The target is a type II toxin-antitoxin system RelE/ParE family toxin from Kocuria, or possibly one domain of it: MWGTLMALKLVDASGGASQSNLTRELAKFPEPVRARFRSMMRSYAAEPQDQRPDFAKLSALKGLREARYKYRGNQYRLFFAVTTTEVQMLCAFHKTNKADTQRFAKRAKTRRQNFQRV

The starting binder is a nanobody, numbered sequentially along its chain: QVQLVESGGGLVQSGDSLRLSCTASGRTSSIDDVGWYRQAPGKRRELVADISSGGSTWYADSVKGRFTISRDNTKDTVYLQMNSLKPEDTAVYYCNALVLRTGDMYWGKGTQVTVSS

Predicted structure:
Amino acid sequence: MWGTLMALKLVDASGGASQSNLTRELAKFPEPVRARFRSMMRSYAAEPQDQRPDFAKLSALKGLREARYKYRGNQYRLFFAVTTTEVQMLCAFHKTNKADTQRFAKRAKTRRQNFQRV
Amino acid sequence: QVQLVESGGGLVQSGDSLRLSCTASGRTSSIDDVGWYRQAPGKRRELVADISSGGSTWYADSVKGRFTISRDNTKDTVYLQMNSLKPEDTAVYYCNALVLRTGDMYWGKGTQVTVSS
Repeated sequence: MWGTLMALKLVDASGGASQSNLTRELAKFPEPVRARFRSMMRSYAAEPQDQRPDFAKLSALKGLREARYKYRGNQYRLFFAVTTTEVQMLCAFHKTNKADTQRFAKRAKTRRQNFQRV
Repeated sequence: QVQLVESGGGLVQSGDSLRLSCTASGRTSSIDDVGWYRQAPGKRRELVADISSGGSTWYADSVKGRFTISRDNTKDTVYLQMNSLKPEDTAVYYCNALVLRTGDMYWGKGTQVTVSS
């Protein structure tokens, strides 16, 4: 049954007021980086798979995954979760140090919990 | 609700060009990003080229320099210009549209491109 895997719905689960937190975070990136992440997340939702270097599970925080992109020497990340029906985008950041992964994973986890309550 | 119809596929020789079209109907003003995927027999569907609402483009390495994606918003149509076609480009090509606000994705039924040596 090739090419017939059910596509998951792509959802902004980052929270926020009139502008979502994810939209505000992505707005800080160069436009090509923003566009690439949307493209990557669309492809993941269409046929989910965790294939490095683009996608990986976050081993320290169960249920979280990351999308990775390097642009002009800068490393960018988008953290998301996957359910049976959705790809839930949670946060995005420019990775500049070793502590960023844990800090932003905590942020993503909090946002996911808040998204599930609404 | 959006419908996508691809056209422009066919049988061509190696080195030839083709232009694929993806025309949208329905609630087309809500469409943000459009991309072209392809699937060869026995292979996974892969993204070939993508264009955002802001006009940013992306291309798979296998097609960079040969394929060009563009959009004409007055016709609700996205094009894939495919130059210097190779037998490896043989696949069914699918158009995909994303509506960011809802997360909905729409697929066309696909158009066959066959490149003979």

Every structure and outcome here is a computed prediction, with no experiment to confirm it.

Where does the binder carrying Ser52→Lys + Gly54→His + Thr102→Trp stand in predicted binding against the starting design, our first reference? Far behind it. In the reference, Ser52 in CDR2 rests against the target's Arg38, Gly54 has no steady contact, and Thr102 in CDR3 grazes the target's Lys9. The variant cannot be placed reliably, so its contacts are unknown. Lysine may be repelled by Arg38, but the mutations cannot be judged separately.

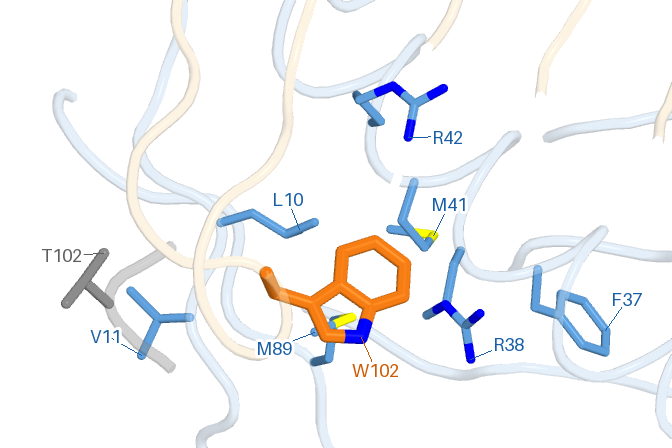
Thr102→Trp laid onto the reference pose near target Leu10, Val11 and Arg42, with the old side chain gray, the new one orange and target residues blue. Throughout, dashed lines are the polar contacts of just the one model drawn; a bond that most other predictions lack is treated as absent in the text.

Would Ser56→Ile + Asn96→Ile + Gly103→Lys tighten or loosen the modelled grip? Loosen it greatly, leaving no dependable pose. The binder's Ser56 and Asn96 hydrogen-bond to target Glu31 and Arg42 respectively, which isoleucine side chains cannot do. Gly103 pairs backbone to backbone with target Leu10, a close approach that a side chain might disturb.

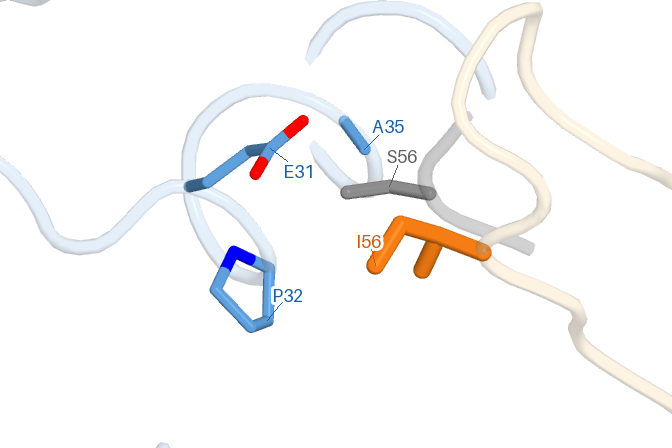
Ser56→Ile with target Glu31, Pro32 and Ala35.

Does Asp33→Glu + Gly35→Ser + Leu100→Gly impair predicted binding? Yes, severely, and the binder's position becomes uncertain. In CDR1, Asp33 lies against target Arg38 and Gly35 just reaches target Arg42, while Leu100 in CDR3 has no lasting contact. Lengthening the CDR1 side chains could crowd the arginines, though the old contacts offer no firm explanation.

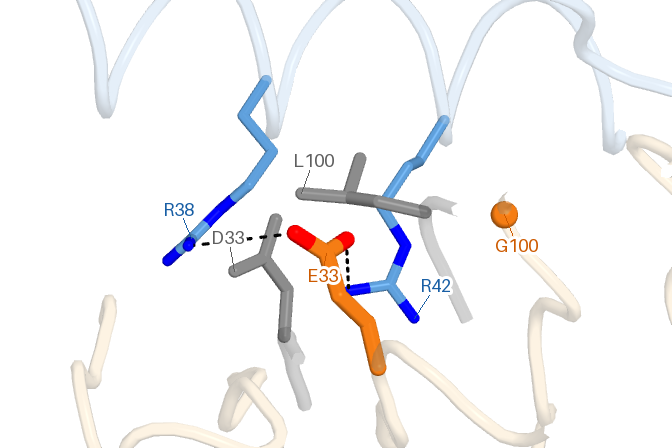
Asp33→Glu + Leu100→Gly with target Arg38 and Arg42.

What does Ser52→Arg + Leu100→Tyr + Gly103→Glu do to predicted affinity? Lowers it sharply, with no trustworthy complex to inspect. Arginine would bring a like charge toward target Arg38, and glutamate replaces the glycine bonded to target Leu10. Either could be responsible, and the tyrosine cannot be cleared.

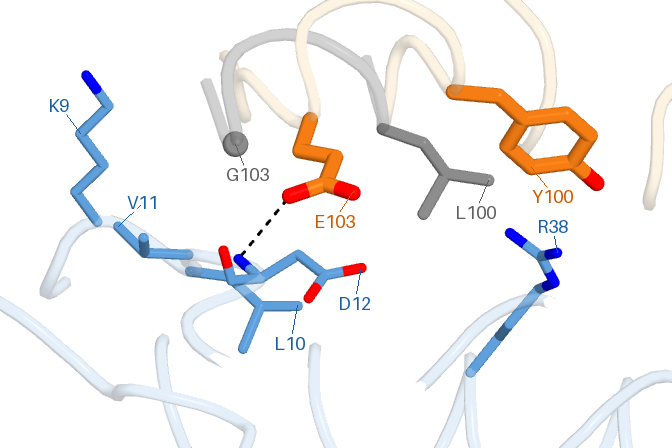
Gly103→Glu + Leu100→Tyr with target Lys9, Leu10, Val11, Asp12 and Arg38.

Where does Asp50→Asn + Ser52→Gly + Gly103→Ser leave modelled binding? Far behind the reference, without a settled pose. Asp50 in CDR2 forms a salt bridge with target Arg42, and asparagine keeps its shape but drops its charge. That is a plausible cost, mixed here with changes to the residues that meet target Arg38 and Leu10.

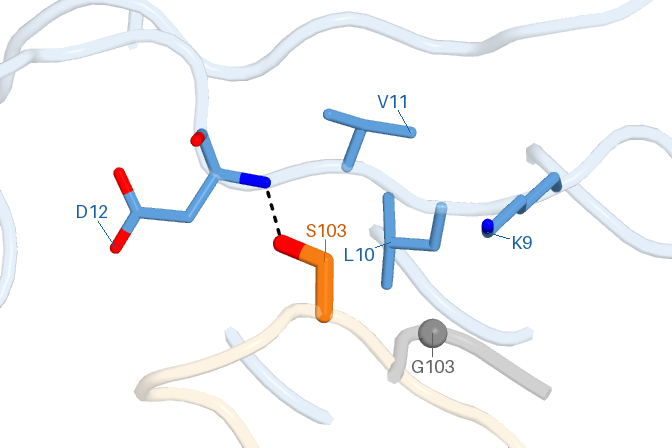
Gly103→Ser with target Lys9, Leu10, Val11 and Asp12.

Would Asp50→Gly alone tighten or loosen the predicted grip? Loosen it drastically, and the binder again finds no reliable placement. This time the effect belongs to one mutation. Glycine removes the carboxylate that pairs with target Arg42, suggesting that this salt bridge anchors the complex.

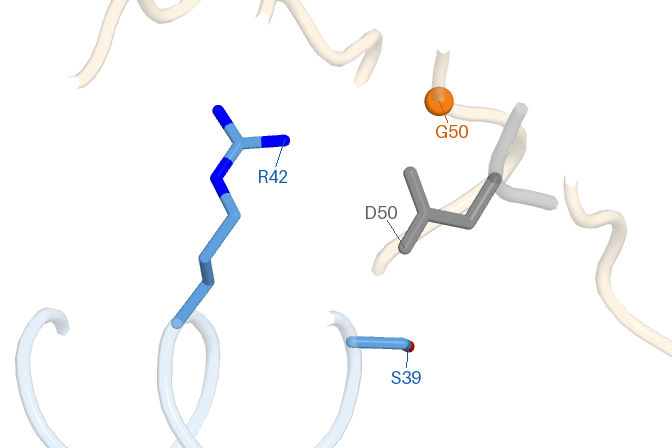
Asp50→Gly with target Ser39 and Arg42.

Does Ser53→His + Ser56→Asp + Trp58→Lys, all in CDR2, impair modelled binding? Yes, plainly. Position 53 stays out of steady contact. Asp56 puts a negative charge beside target Glu31, where serine made a hydrogen bond, and Lys58 puts a positive charge beside target Arg36, where tryptophan nestled.

The pose shifts, perhaps because of these repulsions. The binder's Tyr37 gains a hold on target Ser43, but its Leu98 leaves target Leu10 and Arg42 for Arg38, and Gly103 loses its backbone bond.

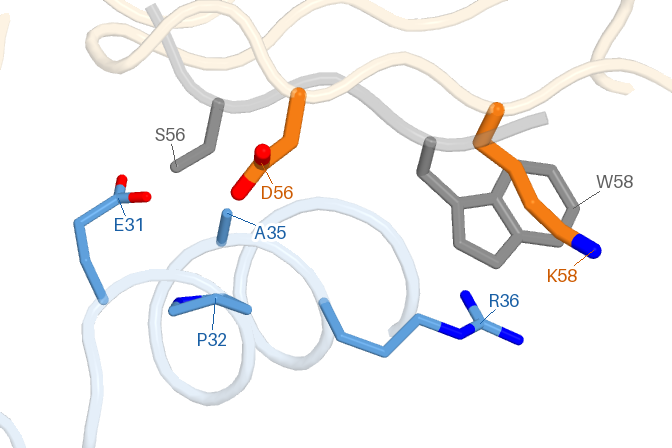
Ser56→Asp + Trp58→Lys with target Glu31, Pro32, Ala35 and Arg36.

What does Gly35→Trp + Ser56→Leu + Gly103→Asp do to computed affinity? Lowers it steeply, and no credible pose emerges. Tryptophan may not fit where glycine skims target Arg42, and leucine has no hydroxyl to offer target Glu31. The glycine paired with target Leu10 is also gone, so the cause is unresolved.

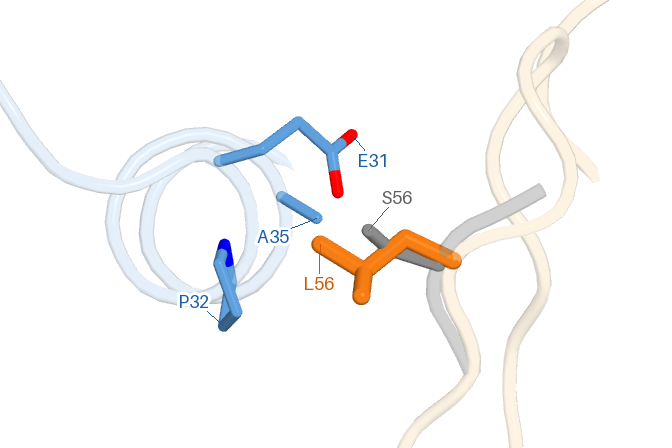
Ser56→Leu laid onto the reference pose with target Glu31, Pro32 and Ala35.

Where does Val34→Phe stand in predicted binding? About level with the reference. Both side chains leave this CDR1 position only brushing target Arg42, although the binder's Asp50 now fits more closely against that arginine. The extra bulk seems to add little, and the starting design remains the reference.

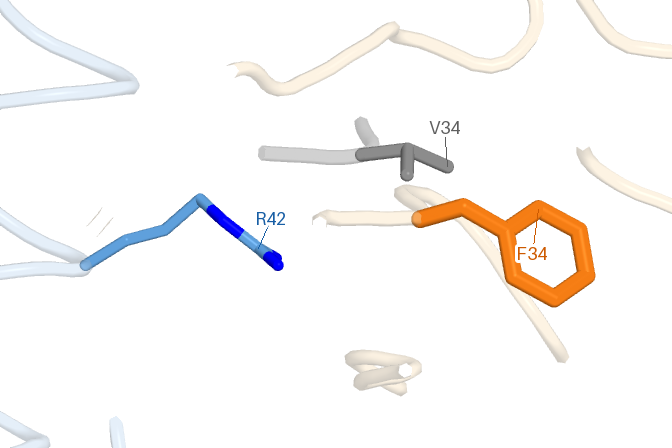
Val34→Phe with target Arg42.

Would Asp33→Ser + Thr57→Asp + Met105→Phe tighten or loosen the modelled grip? Tighten it greatly. Ser33 trades aspartate's contact with target Arg38 for a hydrogen bond to target Arg42. Asp57 in CDR2 lightly meets target Glu31, Ala35 and Arg38, where threonine had no steady partner. In CDR3, Met105 lay against target Arg42, whereas Phe105 also covers Leu10 and Ala45, a nonpolar patch suited to its ring.

The binder's Asp50 also settles against Arg42, and its Leu100 reaches Leu10. No mutation can take sole credit, and all three enter the new reference.

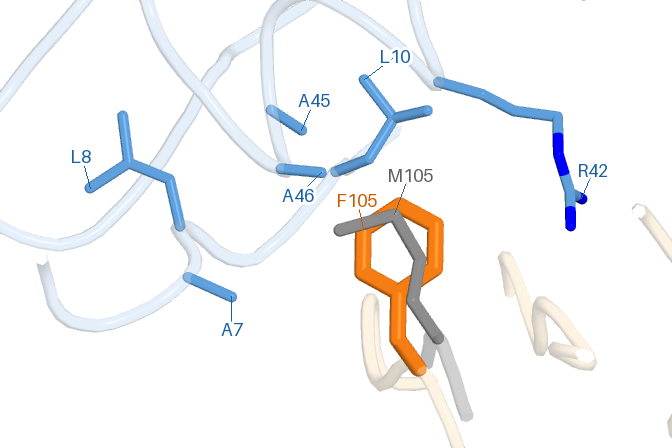
Met105→Phe with target Leu8, Leu10, Arg42, Ala45 and Ala46.

Does Ser33→Tyr + Ser56→Ile + Gly103→Ala impair predicted binding? Yes, badly, leaving the pose undetermined. In the new reference, Ser33 bonds to target Arg42, Ser56 to target Glu31 and Arg38, and Gly103 to the backbone of target Leu10. Each replacement is larger and more hydrophobic, which may suit these close polar contacts poorly.

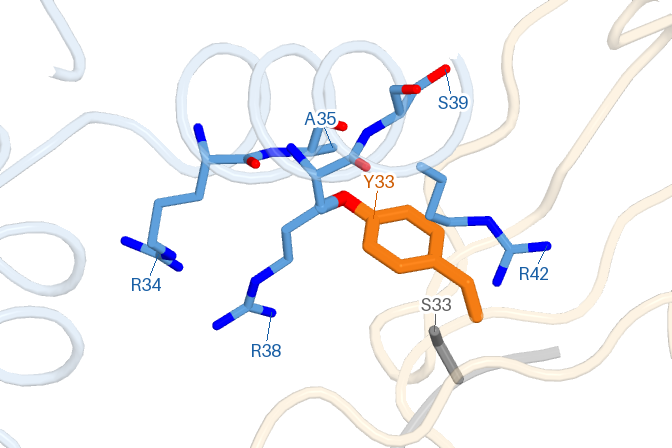
Ser33→Tyr with target Arg38, Ser39 and Arg42.

What does Ser56→His + Trp58→Tyr + Thr102→Tyr do to modelled affinity? Lowers it a great deal. His56 still touches target Glu31 and keeps its backbone bond to target Arg38, but serine's side-chain bonds to both vanish. Tyr58 gains a hydrogen bond to target Arg36 and stays against Ser39, yet gives up tryptophan's contact with Ala35.

Tyr102 grazes target Lys9 but no longer Val11, and the binder's Asp50 fits less snugly against Arg38. The new bond apparently cannot repay these losses.

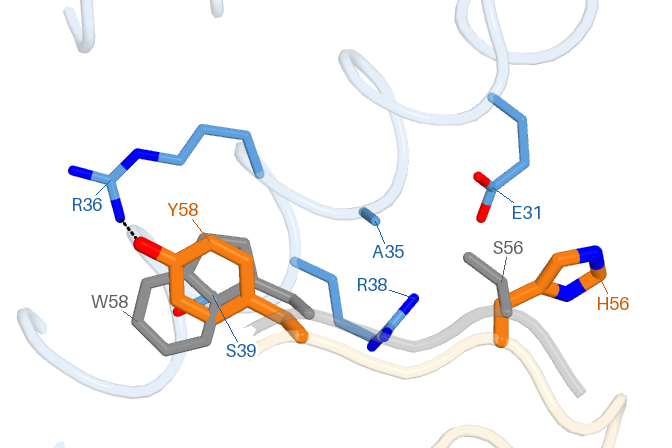
Trp58→Tyr + Ser56→His with target Glu31, Ala35, Arg36, Arg38 and Ser39.

Where does Ser33→His alone stand in computed binding? Far behind the reference. Histidine leans on target Arg38 and Arg42 but loses serine's hydrogen bond to Arg42. The binder's Asp50 no longer nestles against Arg42, its Ser52 loses contact with Arg38, and its Ser56 loses a bond to Arg38, while framework Arg45 gains a bond to the backbone of target Ala46. The ring probably disturbs the network around the arginines.

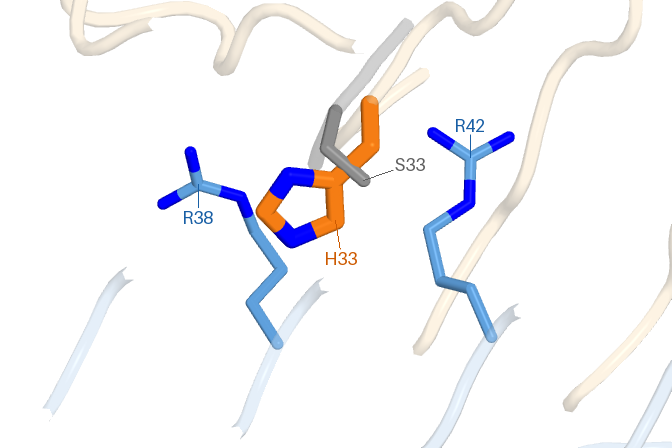
Ser33→His with target Arg38 and Arg42.

Would Asp50→Lys + Thr102→Leu + Phe105→Tyr tighten or loosen the predicted grip? Loosen it severely, with no dependable placement. Asp50 now forms salt bridges with both target Arg38 and Arg42, so reversing its charge is a likely cause, consistent with Asp50→Gly. The effects of replacing the peripheral Thr102 and adding a hydroxyl to the ring over target Leu10 and Ala45 remain unknown.

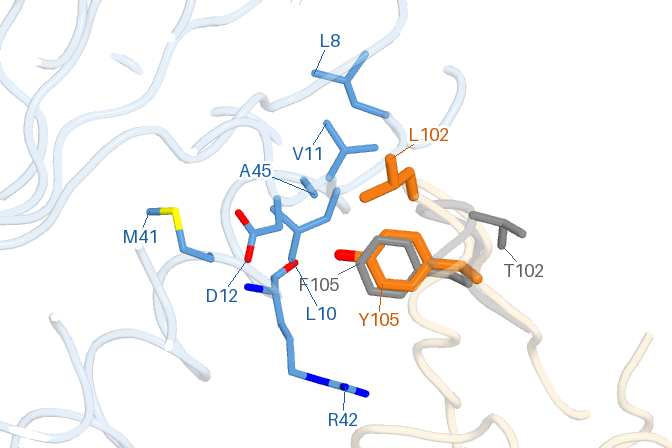
Phe105→Tyr + Thr102→Leu laid onto the reference pose with target Leu10, Val11, Arg42 and Ala45.

Does Leu98→Tyr impair modelled binding? No, it clearly improves it. Leucine at this CDR3 position touches target Leu10 and Arg42. Tyrosine gives up Arg42 but stays against Leu10 and hydrogen-bonds to its backbone. That bond seems to outweigh the lost contacts, including the one between the binder's Leu100 and Leu10. Tyr98 joins the reference.

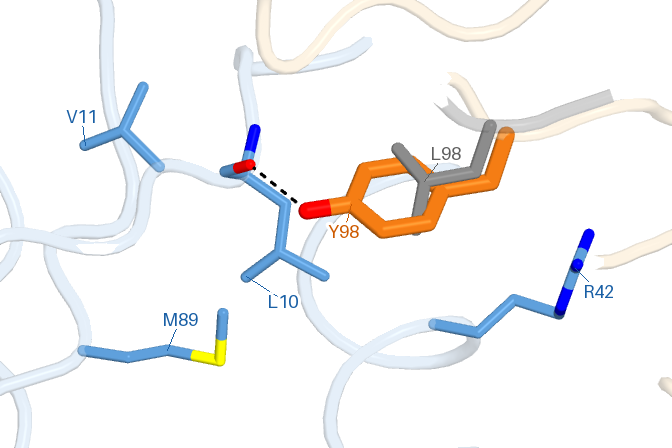
Leu98→Tyr with target Leu10, Val11, Arg42 and Met89.

What does Ser33→Asp + Trp58→Tyr + Tyr98→Phe do to predicted affinity? Lowers it heavily, and the pose becomes unreliable. Phenylalanine lacks the hydroxyl that bonds to target Leu10, tyrosine offers less surface than tryptophan to target Ala35, Arg36 and Ser39, and the serine bonded to target Arg42 is gone. The starting design docks with Asp33, so that reversion alone may not explain the result.

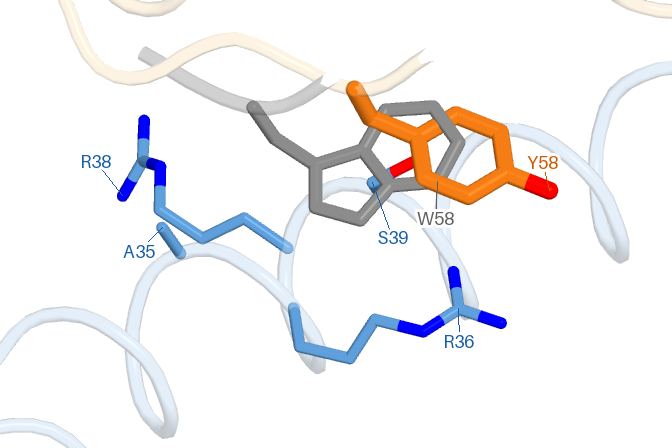
Trp58→Tyr with target Ala35, Arg36, Arg38 and Ser39.

Where does Ser33→Ala + Gly35→Leu + Ser52→Arg leave modelled binding? Far behind the reference, with no convincing pose. Alanine removes a hydroxyl bonded to target Arg42, leucine adds bulk near that residue, and arginine brings positive charge toward target Arg38. Any of these could upset the fit.

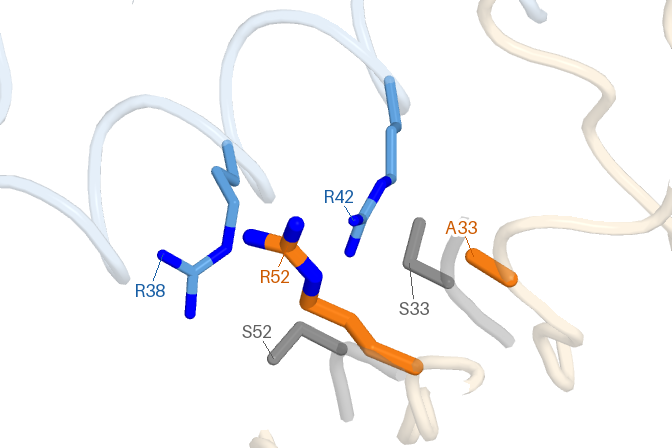
Ser52→Arg + Ser33→Ala with target Arg38 and Arg42.

Would Ser52→Tyr + Ser56→Trp + Asn96→Phe tighten or loosen the computed grip? Loosen it greatly, and the binder cannot be positioned with confidence. Large rings replace small polar residues that meet target Glu31, Arg38 and Arg42. Crowding and lost hydrogen bonds are both reasonable suspects.

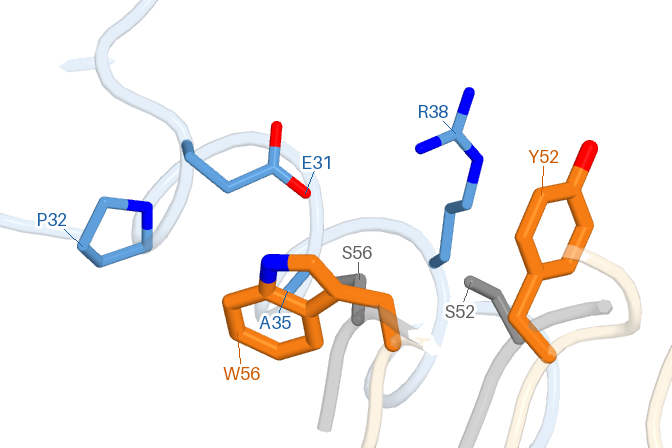
Ser56→Trp + Ser52→Tyr with target Glu31, Pro32, Ala35 and Arg38.

The best design overall carries Asp33→Ser + Thr57→Asp + Leu98→Tyr + Met105→Phe. It is predicted to bind far better than the start, with a confidently modelled interface.

Its sequence is: QVQLVESGGGLVQSGDSLRLSCTASGRTSSIDSVGWYRQAPGKRRELVADISSGGSDWYADSVKGRFTISRDNTKDTVYLQMNSLKPEDTAVYYCNAYVLRTGDFYWGKGTQVTVSS

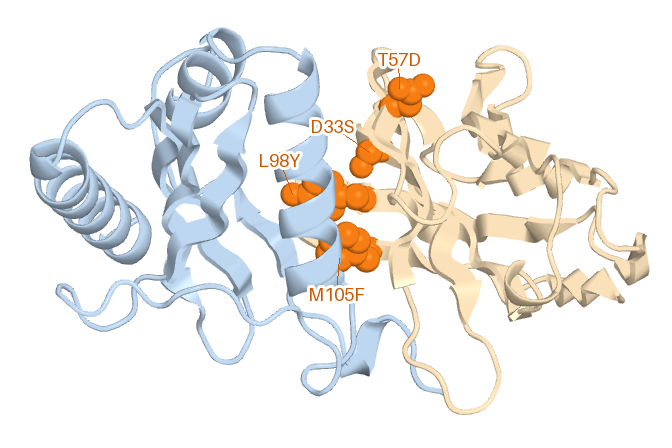
The whole final complex, with the target pale blue, the binder pale orange and the side chains that differ from the start as orange spheres.

The predictions favor a binder that surrounds the target's helical Arg38 and Arg42 with compact polar side chains: Asp50 for salt bridges, Ser33 and Asn96 for hydrogen bonds to Arg42, Ser52 against Arg38, and Ser56 linking Arg38 to target Glu31. Beside them, the broad ring of Trp58 covers target Ala35, Arg36 and Ser39, and framework Leu47 meets Ser39 and Arg42.

At the target strand containing Leu10, they favor Tyr98 for its ring and hydroxyl, Gly103 for backbone pairing, and Phe105 spanning target Leu10, Arg42 and Ala45. The binder's Asp104 adds a salt bridge to target Lys9.

They disfavor removing Asp50 or putting histidine at position 33, each shown by a single mutation. Less certainly, because the mutations come in groups, they argue against bulk at binder positions 35, 52, 56 and 96, replacing Trp58 or Gly103, and placing like charges beside the target's arginines or Glu31.